# Substitutions in a minibinder against putative mothers against decapentaplegic-like 3

The target is putative mothers against decapentaplegic-like 3 from Bilateria, possibly a single domain of it.

Target sequence: MSLNSIMPFNVNRNTPVVKRLLGFIKDQREENRKWCEKAVKSLEKKLKRTGGIDELDKAISTQNTNTKCVTIMRSLDGRLQIHLKKGLPHVIYCRLWRWPDLVSHHELKPVEHCEFAFHHKKEEVCVNPYHYTRVQTPGM

Starting binder: PLSPEEIRRILEELERFYRIYDMIMEILRRMLRRAESAGNPRIRRIILSIVDELIKIYDYYDKLREIVIRQQ

In silico complex, binder last:
């Protein structure tokens, strides 16, 4: 074990699935690294009861749109807070793993089979990034 | 086209709106919890209607932000 001889005292270690998901993050800038880790760990906690983290890992690692919805509970106004930033959950995670320059939810369209897509306004919202496609902004 | 200074000022005012929006949403969230505890469905419906309208206003501000950012 070459990583850390005090491993029992380091309770901040990421699970193997979280390490893989962090490795797929598109924005590798150092200033964003801490927040991105918080975003992935927040999602891990929210998905723990359903086992949805494994489906998310499958979708991202294989870039597969034919995966299942990966859902979290929808807040009153639809936003998710990660540390000090708030945003729409599907935008946050699409930005994280697919499009780091994604600005707005208006750039996203759900795939047809995504039952829990954000715009369906159900009590849960799908955060599987491969359940959304990016649309071009007209008139630019 | 907007100048860089005009863009900066608009983005500053948008941030002010977002802070105000968050305060209003927290007030509505507290009112909603009280209406639910009291079992008052009419008040609950009115609060949810207000939340729906506020979300629509927020979305227009977000569209404005997107337009302004794309001019940088």
């Amino acid at each position: 074990m070459s990583l850390n001889s005090i491993m029992p005292f380091n309770v901040n270690r990421n699970t193997p699935v979280v390490k893989r998901l962090l490795g797929f993050i598109k924005d590798q800038r150092e200033e964003n690294r801490k927040w991105c880790e918080k975003a992935v760990k927040s999602l891990e906690k929210k998905l723990k009861r359903t086992g949805g983290i494994d489906e998310l890992d499958k979708a991202i690692s294989t870039q597969n749109t034919n995966t299942k919805c990966v859902t979290i509970m929808r807040s009153l106004d639809g936003r998710l807070q990660i540390h000090l930033k708030k945003g729409l959950p599907h935008v946050i995670y699409c930005r994280l793993w697919r499009w780091p320059d994604l600005v707005s939810h208006h750039e996203l369209k759900p795939v047809e089979h995504c039952e829990f897509a954000f715009h369906h306004k159900k009590e849960e919202v799908c955060v599987n990034p491969y359940h959304y496609t990016r649309v071009q902004t007209p008139g630019m | 086209p907007l100048s860089p200074e005009e863009i900066r000022r608009i983005l500053e005012e948008l941030e002010r709106f977002y802070r105000i929006y968050d305060m209003i949403m927290e007030i509505l969230r507290r009112m909603l919890r009280r209406a639910e505890s009291a079992g008052n469905p009419r008040i609950r419906r009115i609060i949810l209607s207000i939340v729906d309208e506020l979300i629509k206003i927020y979305d227009y501000y977000d569209k404005l932000r997107e337009i302004v950012i794309r001019q940088q």

All structures and outcomes here come from a structure prediction model, and no binding was measured.

## Step 1

Problem: Binder R29 rests on target L76 and Y58 on target R79, while I69 grazes target V103. What does R29A+Y58F+I69A do?

Solution: Predicted binding is essentially unchanged, so the starting design remains the incumbent, the best so far. A29 and F58 only brush their partners, and A69 has no lasting contact, suggesting these contacts contribute little here.

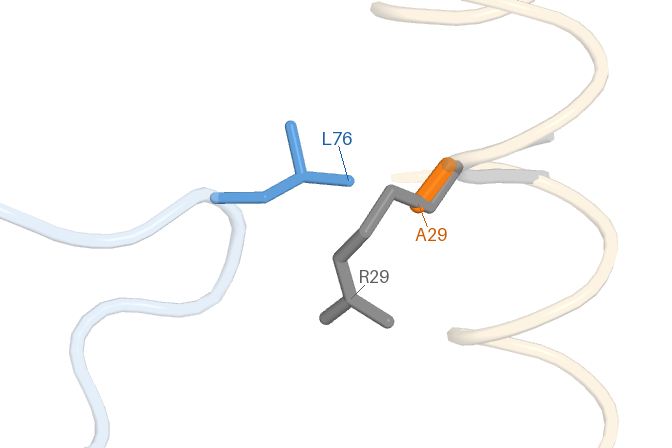
R29A beside target L76, with the old side chain gray, the new one orange and target residues blue. Here and below, any dashes link polar atoms that lie close in one sampled model; a bond that most other predictions lack is treated as absent in the text.

## Step 2

Problem: Binder Y21 hydrogen-bonds to target D77 and lies against D77 and R79. How does Y21E fare?

Solution: It is predicted to weaken binding greatly, and no reliable pose emerges. Glutamate probably fails because it removes the ring and brings negative charge toward D77.

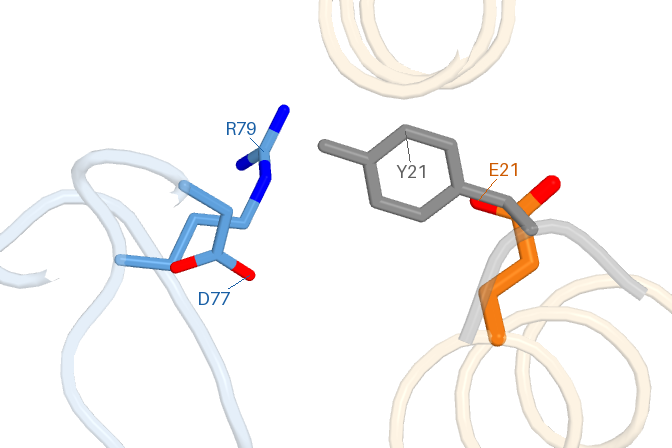
Y21E with target D77 and R79.

## Step 3

Problem: Binder D22 forms salt bridges with target R79 and K86. What follows from D22A?

Solution: A large drop in affinity is expected, and the binder's placement becomes uncertain. Pairing an acid with this basic patch appears to anchor the first helix.

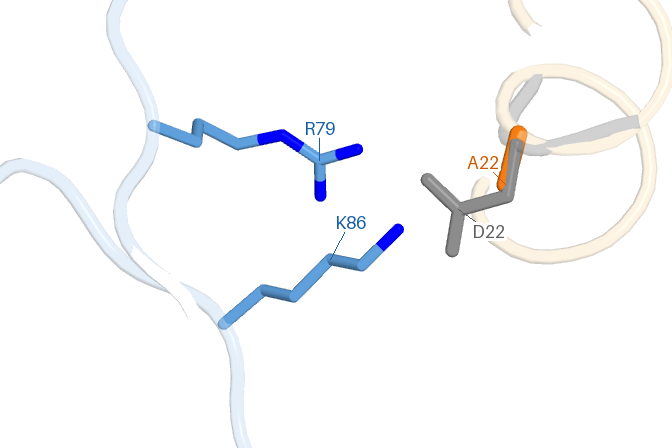
D22A, overlaid on the earlier pose, with target R79 and K86.

## Step 4

Problem: Binder D22 pairs with target R79 and K86, Y58 leans on R79, and R70 bridges to target E107 and touches M140. What about D22S+Y58A+R70K?

Solution: The combination is computed to be highly unfavorable, with no dependable pose. Losing the charge of D22 could suffice, as in step 3, so the other substitutions cannot be judged.

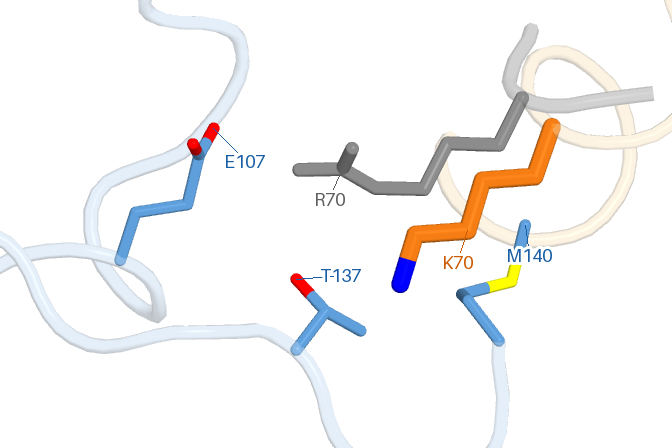
R70K, overlaid on the earlier pose, with target E107, T137 and M140.

## Step 5

Problem: Binder D22 and Y58 meet target R79, D22 also reaches K86, and K63 touches target H106. What is the effect of D22W+Y58Q+K63Y?

Solution: These substitutions are predicted to weaken binding sharply, leaving the pose unresolved. Tryptophan's bulk presumably cannot replace the salt bridges, though its share is not isolated.

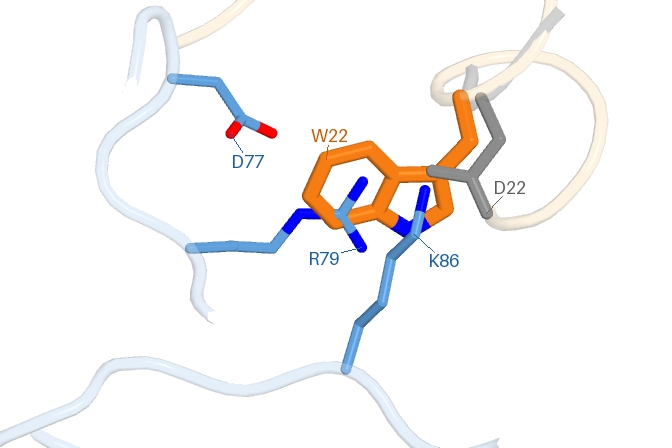
D22W, overlaid on the earlier pose, with target D77, R79 and K86.

## Step 6

Problem: Binder D22 pairs with target R79 and K86, R29 covers target L76, and D59 hydrogen-bonds to target H105 and H106. How does D22T+R29H+D59E compare?

Solution: It is expected to reduce affinity greatly, and the model cannot place the binder confidently. The missing acid at position 22 is again the likeliest cause.

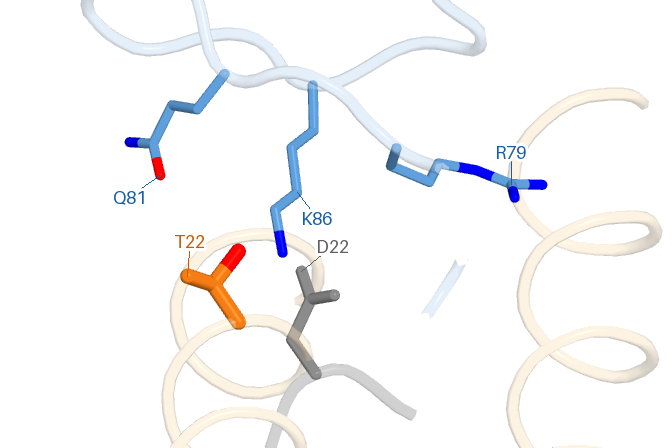
D22T with target R79, Q81 and K86.

## Step 7

Problem: Binder L48 grazes target L76, and K63 touches target H106. Binder E66 contacts target V103 and hydrogen-bonds to S104, near the like-charged E107. What does L48E+K63R+E66R bring?

Solution: The result is computed to be very unfavorable. Arginine at 66 might have paired with E107, but without a trustworthy pose, contacts cannot explain the loss.

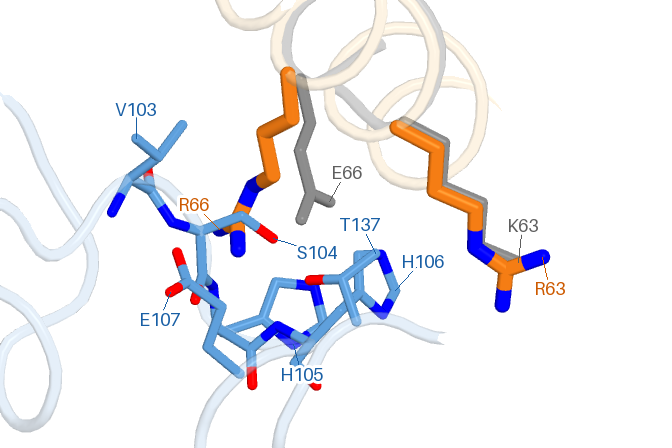
E66R and K63R, overlaid on the earlier pose, with target V103, S104, H106 and E107.

## Step 8

Problem: Binder Y21 hydrogen-bonds to target D77, L48 skims target L76, and D59 hydrogen-bonds to target H105 and H106. What happens with Y21L+L48F+D59L?

Solution: Binding is predicted to weaken. F48 now rests on L76 and L59 on H105, but L21 loses steady contact with the target. The added packing apparently does not repay the lost hydrogen bonds and tyrosine ring.

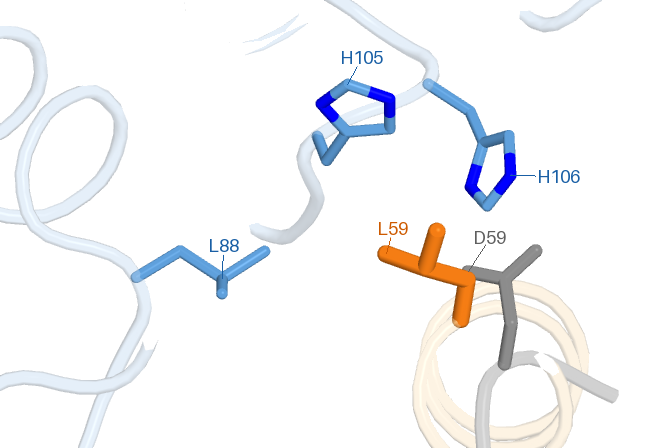
D59L with target L88, H105 and H106.

## Step 9

Problem: Binder D59 hydrogen-bonds to target H105 and H106. What does D59Y do alone?

Solution: It is expected to enhance affinity, and this variant becomes the incumbent. Y59 reaches target F118, while binder Y58 gains target L88 and binder R70 hydrogen-bonds to the backbone of target D101. Aromatic packing plausibly serves this site better than a charged side chain.

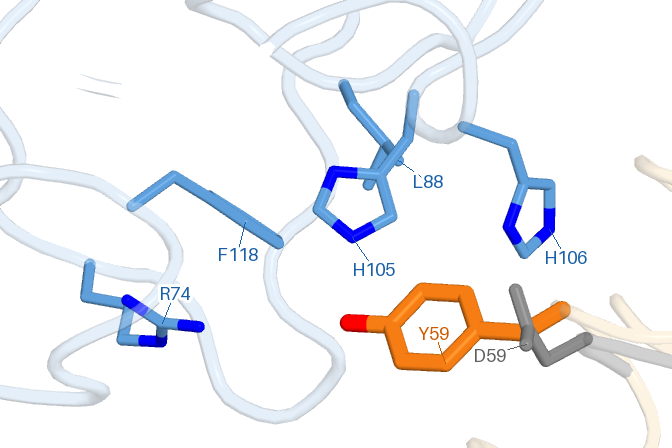
D59Y with target H105, H106 and F118.

## Step 10

Problem: Binder M25 lies on target L76 and D77, and K63 on target H106. Binder E66 contacts target V103, S104 and the like-charged E107, hydrogen-bonding to S104. How does M25I+K63Y+E66L fare?

Solution: The trio is predicted to strengthen binding and joins D59Y in the new incumbent. I25 keeps only D77, Y63 adds target P138, L66 adds target T137, and binder D62 now hydrogen-bonds to S104. Wider packing and relief of repulsion with E107 may both help, though no substitution can take sole credit.

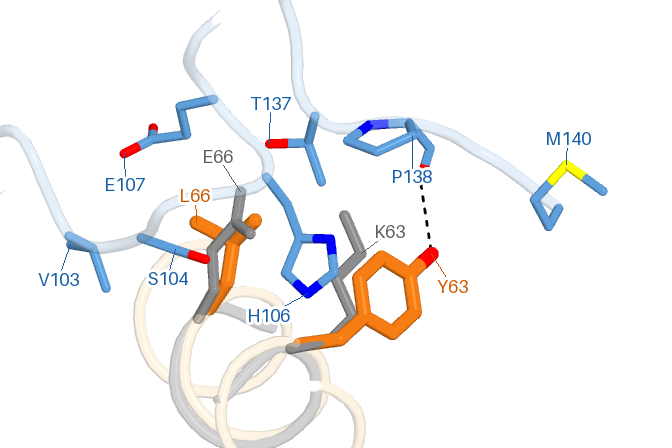
E66L and K63Y with target V103, S104, H106, E107, T137 and P138.

## Step 11

Problem: Binder R29 touches target L76, and Y63 spans target H106 and P138. Binder R70 bonds to target E107 and the D101 backbone, near the like-charged R134. What comes of R29Q+Y63N+R70L?

Solution: This set is expected to reduce affinity substantially. Q29 keeps L76 and L70 finds target T137, but N63 loses P138 and binder Y58 leaves target L88. Either the lost ring at 63 or the lost bonds at 70 could be responsible.

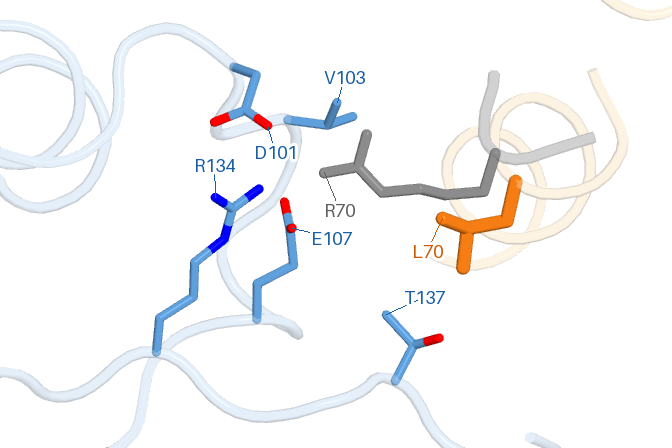
R70L with target D101, E107, R134 and T137.

## Step 12

Problem: Binder R29 touches target L76, I46 has no regular partner, and R70 bonds to target D101 and E107. What about R29E+I46L+R70L?

Solution: The change is computed to be neutral, and the incumbent stays. E29 keeps L76, while L46 and L70 make no stable contact. R70 therefore looks dispensable, which points toward Y63N as the main cost in step 11.

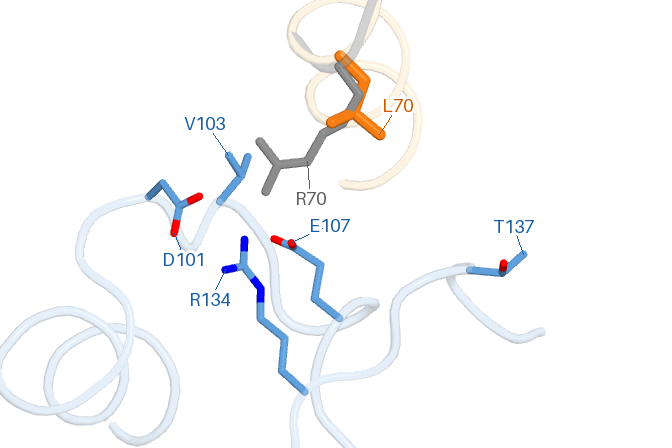
R70L with target D101, E107 and R134.

## Step 13

Problem: Binder L32 only brushes target L76. What does L32Y do?

Solution: It is computed to be unfavorable. Y32 makes no closer contact, and binder Y21 loses its hydrogen bond to target D77. The larger ring may nudge the first helix out of position.

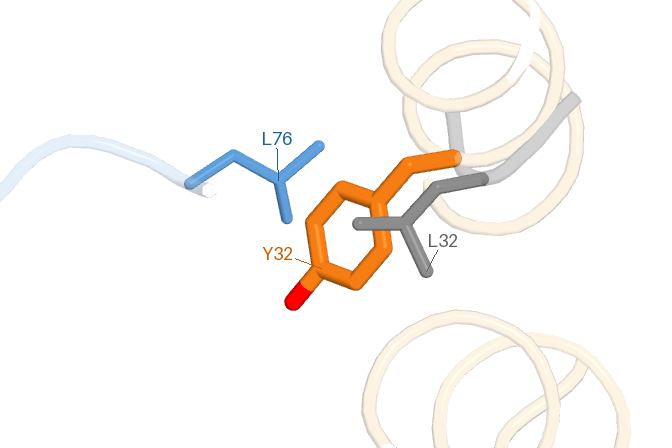
L32Y with target L76.

## Step 14

Problem: Binder I25 sits against target D77. How does I25W compare?

Solution: The substitution is predicted to weaken binding. W25 covers target L76 and D77, but binder R29 and V51 lose L76, and the Y21 hydrogen bond to D77 disappears. Tryptophan seems to crowd out its neighbors.

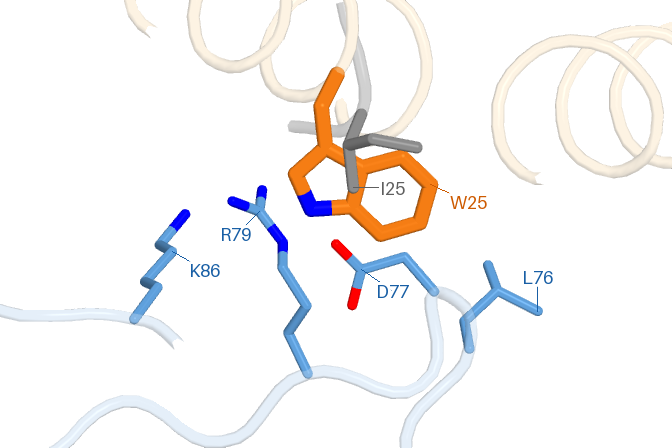
I25W with target L76, D77, R79 and K86.

## Step 15

Problem: Binder L66 nestles among target V103, S104, E107 and T137. What follows from L66N?

Solution: Affinity is expected to fall steeply. N66 merely grazes V103, suggesting that a shorter, polar side chain cannot fill the space leucine occupies.

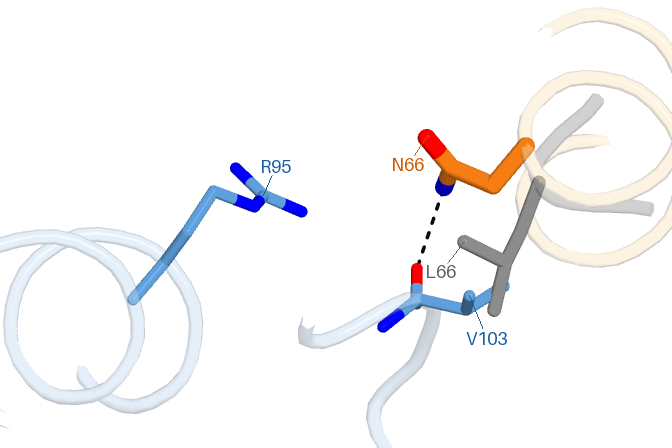
L66N, with the old binder overlaid on the new pose, beside target R95 and V103.

## Step 16

Problem: Binder Y21 hydrogen-bonds to target D77, L32 skims target L76, and L66 contacts target V103, S104, E107 and T137. What does Y21F+L32A+L66N do?

Solution: It is computed to be unfavorable, though less so than L66N alone. The pose shifts: F21 touches only target R79, A32 loses contact, and N66 rests on V103 and hydrogen-bonds to its backbone. A new salt bridge between binder E15 and target K85 may partly compensate.

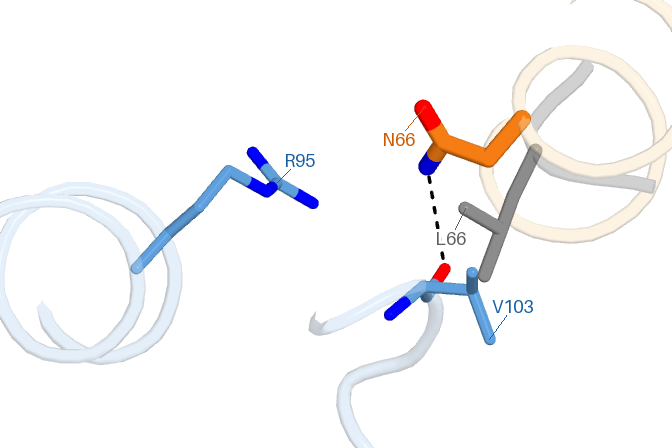
L66N, with the old binder overlaid on the new pose, near target R95 and V103.

## Step 17

Problem: Binder Y59 lies on target F118 and makes a backbone hydrogen bond to target H106. How does Y59S fare?

Solution: No real change in affinity is expected, and the incumbent is kept. S59 retains the backbone bond and hydrogen-bonds to target H105 and H106. These bonds, made without aspartate's charge, apparently offset the lost ring.

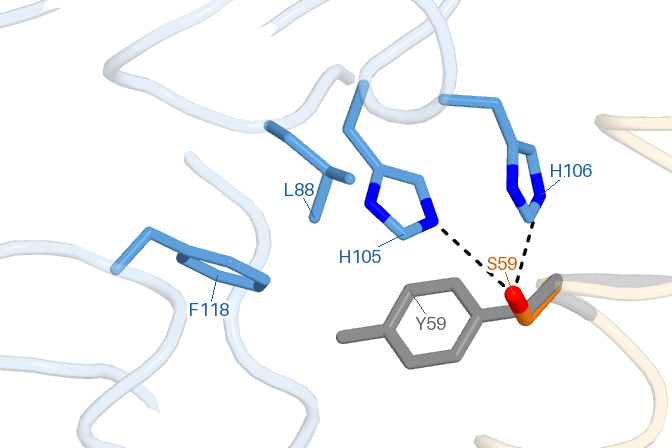
Y59S with target H105, H106 and F118.

## Step 18

Problem: With binder Y59 again engaging target F118 and H106, what does Y59A do?

Solution: Binding is predicted to weaken. A59 only skims target S104, H105 and H106, and binder D62 loses its hydrogen bond to S104. Alanine likely suffers from offering neither tyrosine's packing nor serine's hydroxyl.

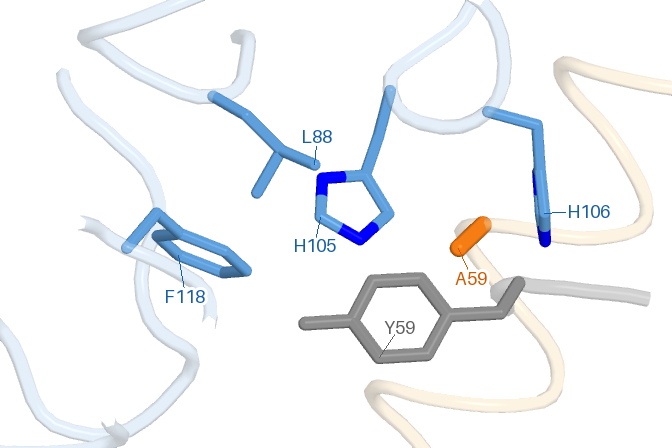
Y59A with target H105, H106 and F118.

## Step 19

Problem: Binder R29 rests on target L76. What does R29E do by itself?

Solution: It is computed to be neutral, leaving the incumbent in place. E29 still touches L76, so the contact probably relies on the side chain's carbons rather than its charge.

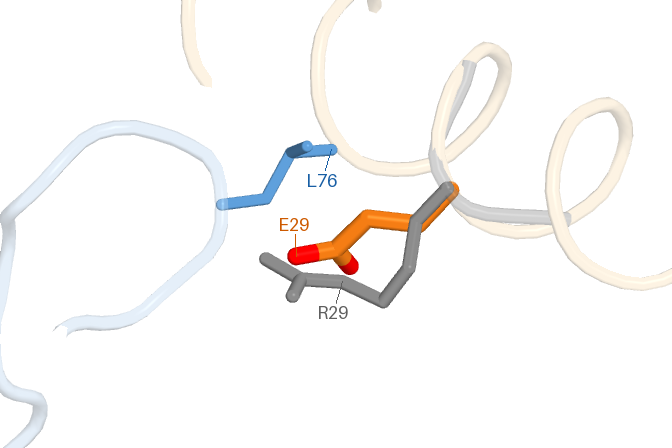
R29E with target L76.

## What the predictions favor

The best design comes from step 10 and carries M25I+D59Y+K63Y+E66L. It is predicted to bind far more strongly than the starting binder, with a confidently modelled interface.

Final binder: PLSPEEIRRILEELERFYRIYDMIIEILRRMLRRAESAGNPRIRRIILSIVDELIKIYYYYDYLRLIVIRQQ

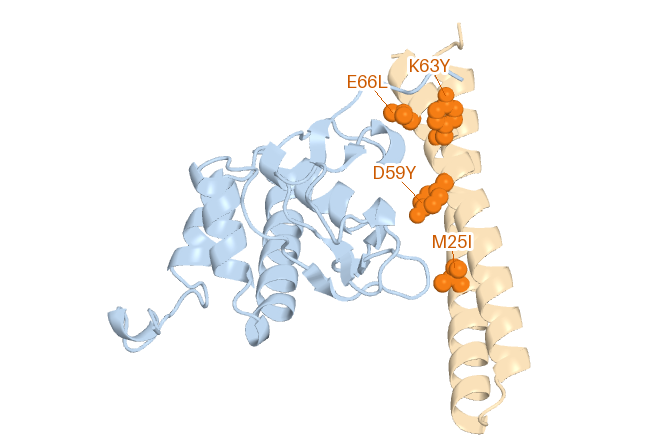
The final complex, with the target pale blue, the binder pale orange and side chains that differ from the start as orange spheres.

On the binder's first helix, the predictions favor tyrosine at 21, hydrogen-bonded to target D77, and aspartate at 22, paired with target R79. On the second, they favor leucine at 66 against target V103 and T137, and probably an aromatic at 63 across target H106 and P138. Position 59 suits either tyrosine packing on target F118 or serine bonding to target H105 and H106. Binder positions 29 and 70 appear tolerant.

The changes to avoid are removing the acid at 22, replacing Y21, introducing bulky rings at 25 or 32, trimming 59 to alanine, and placing a small polar residue at 66.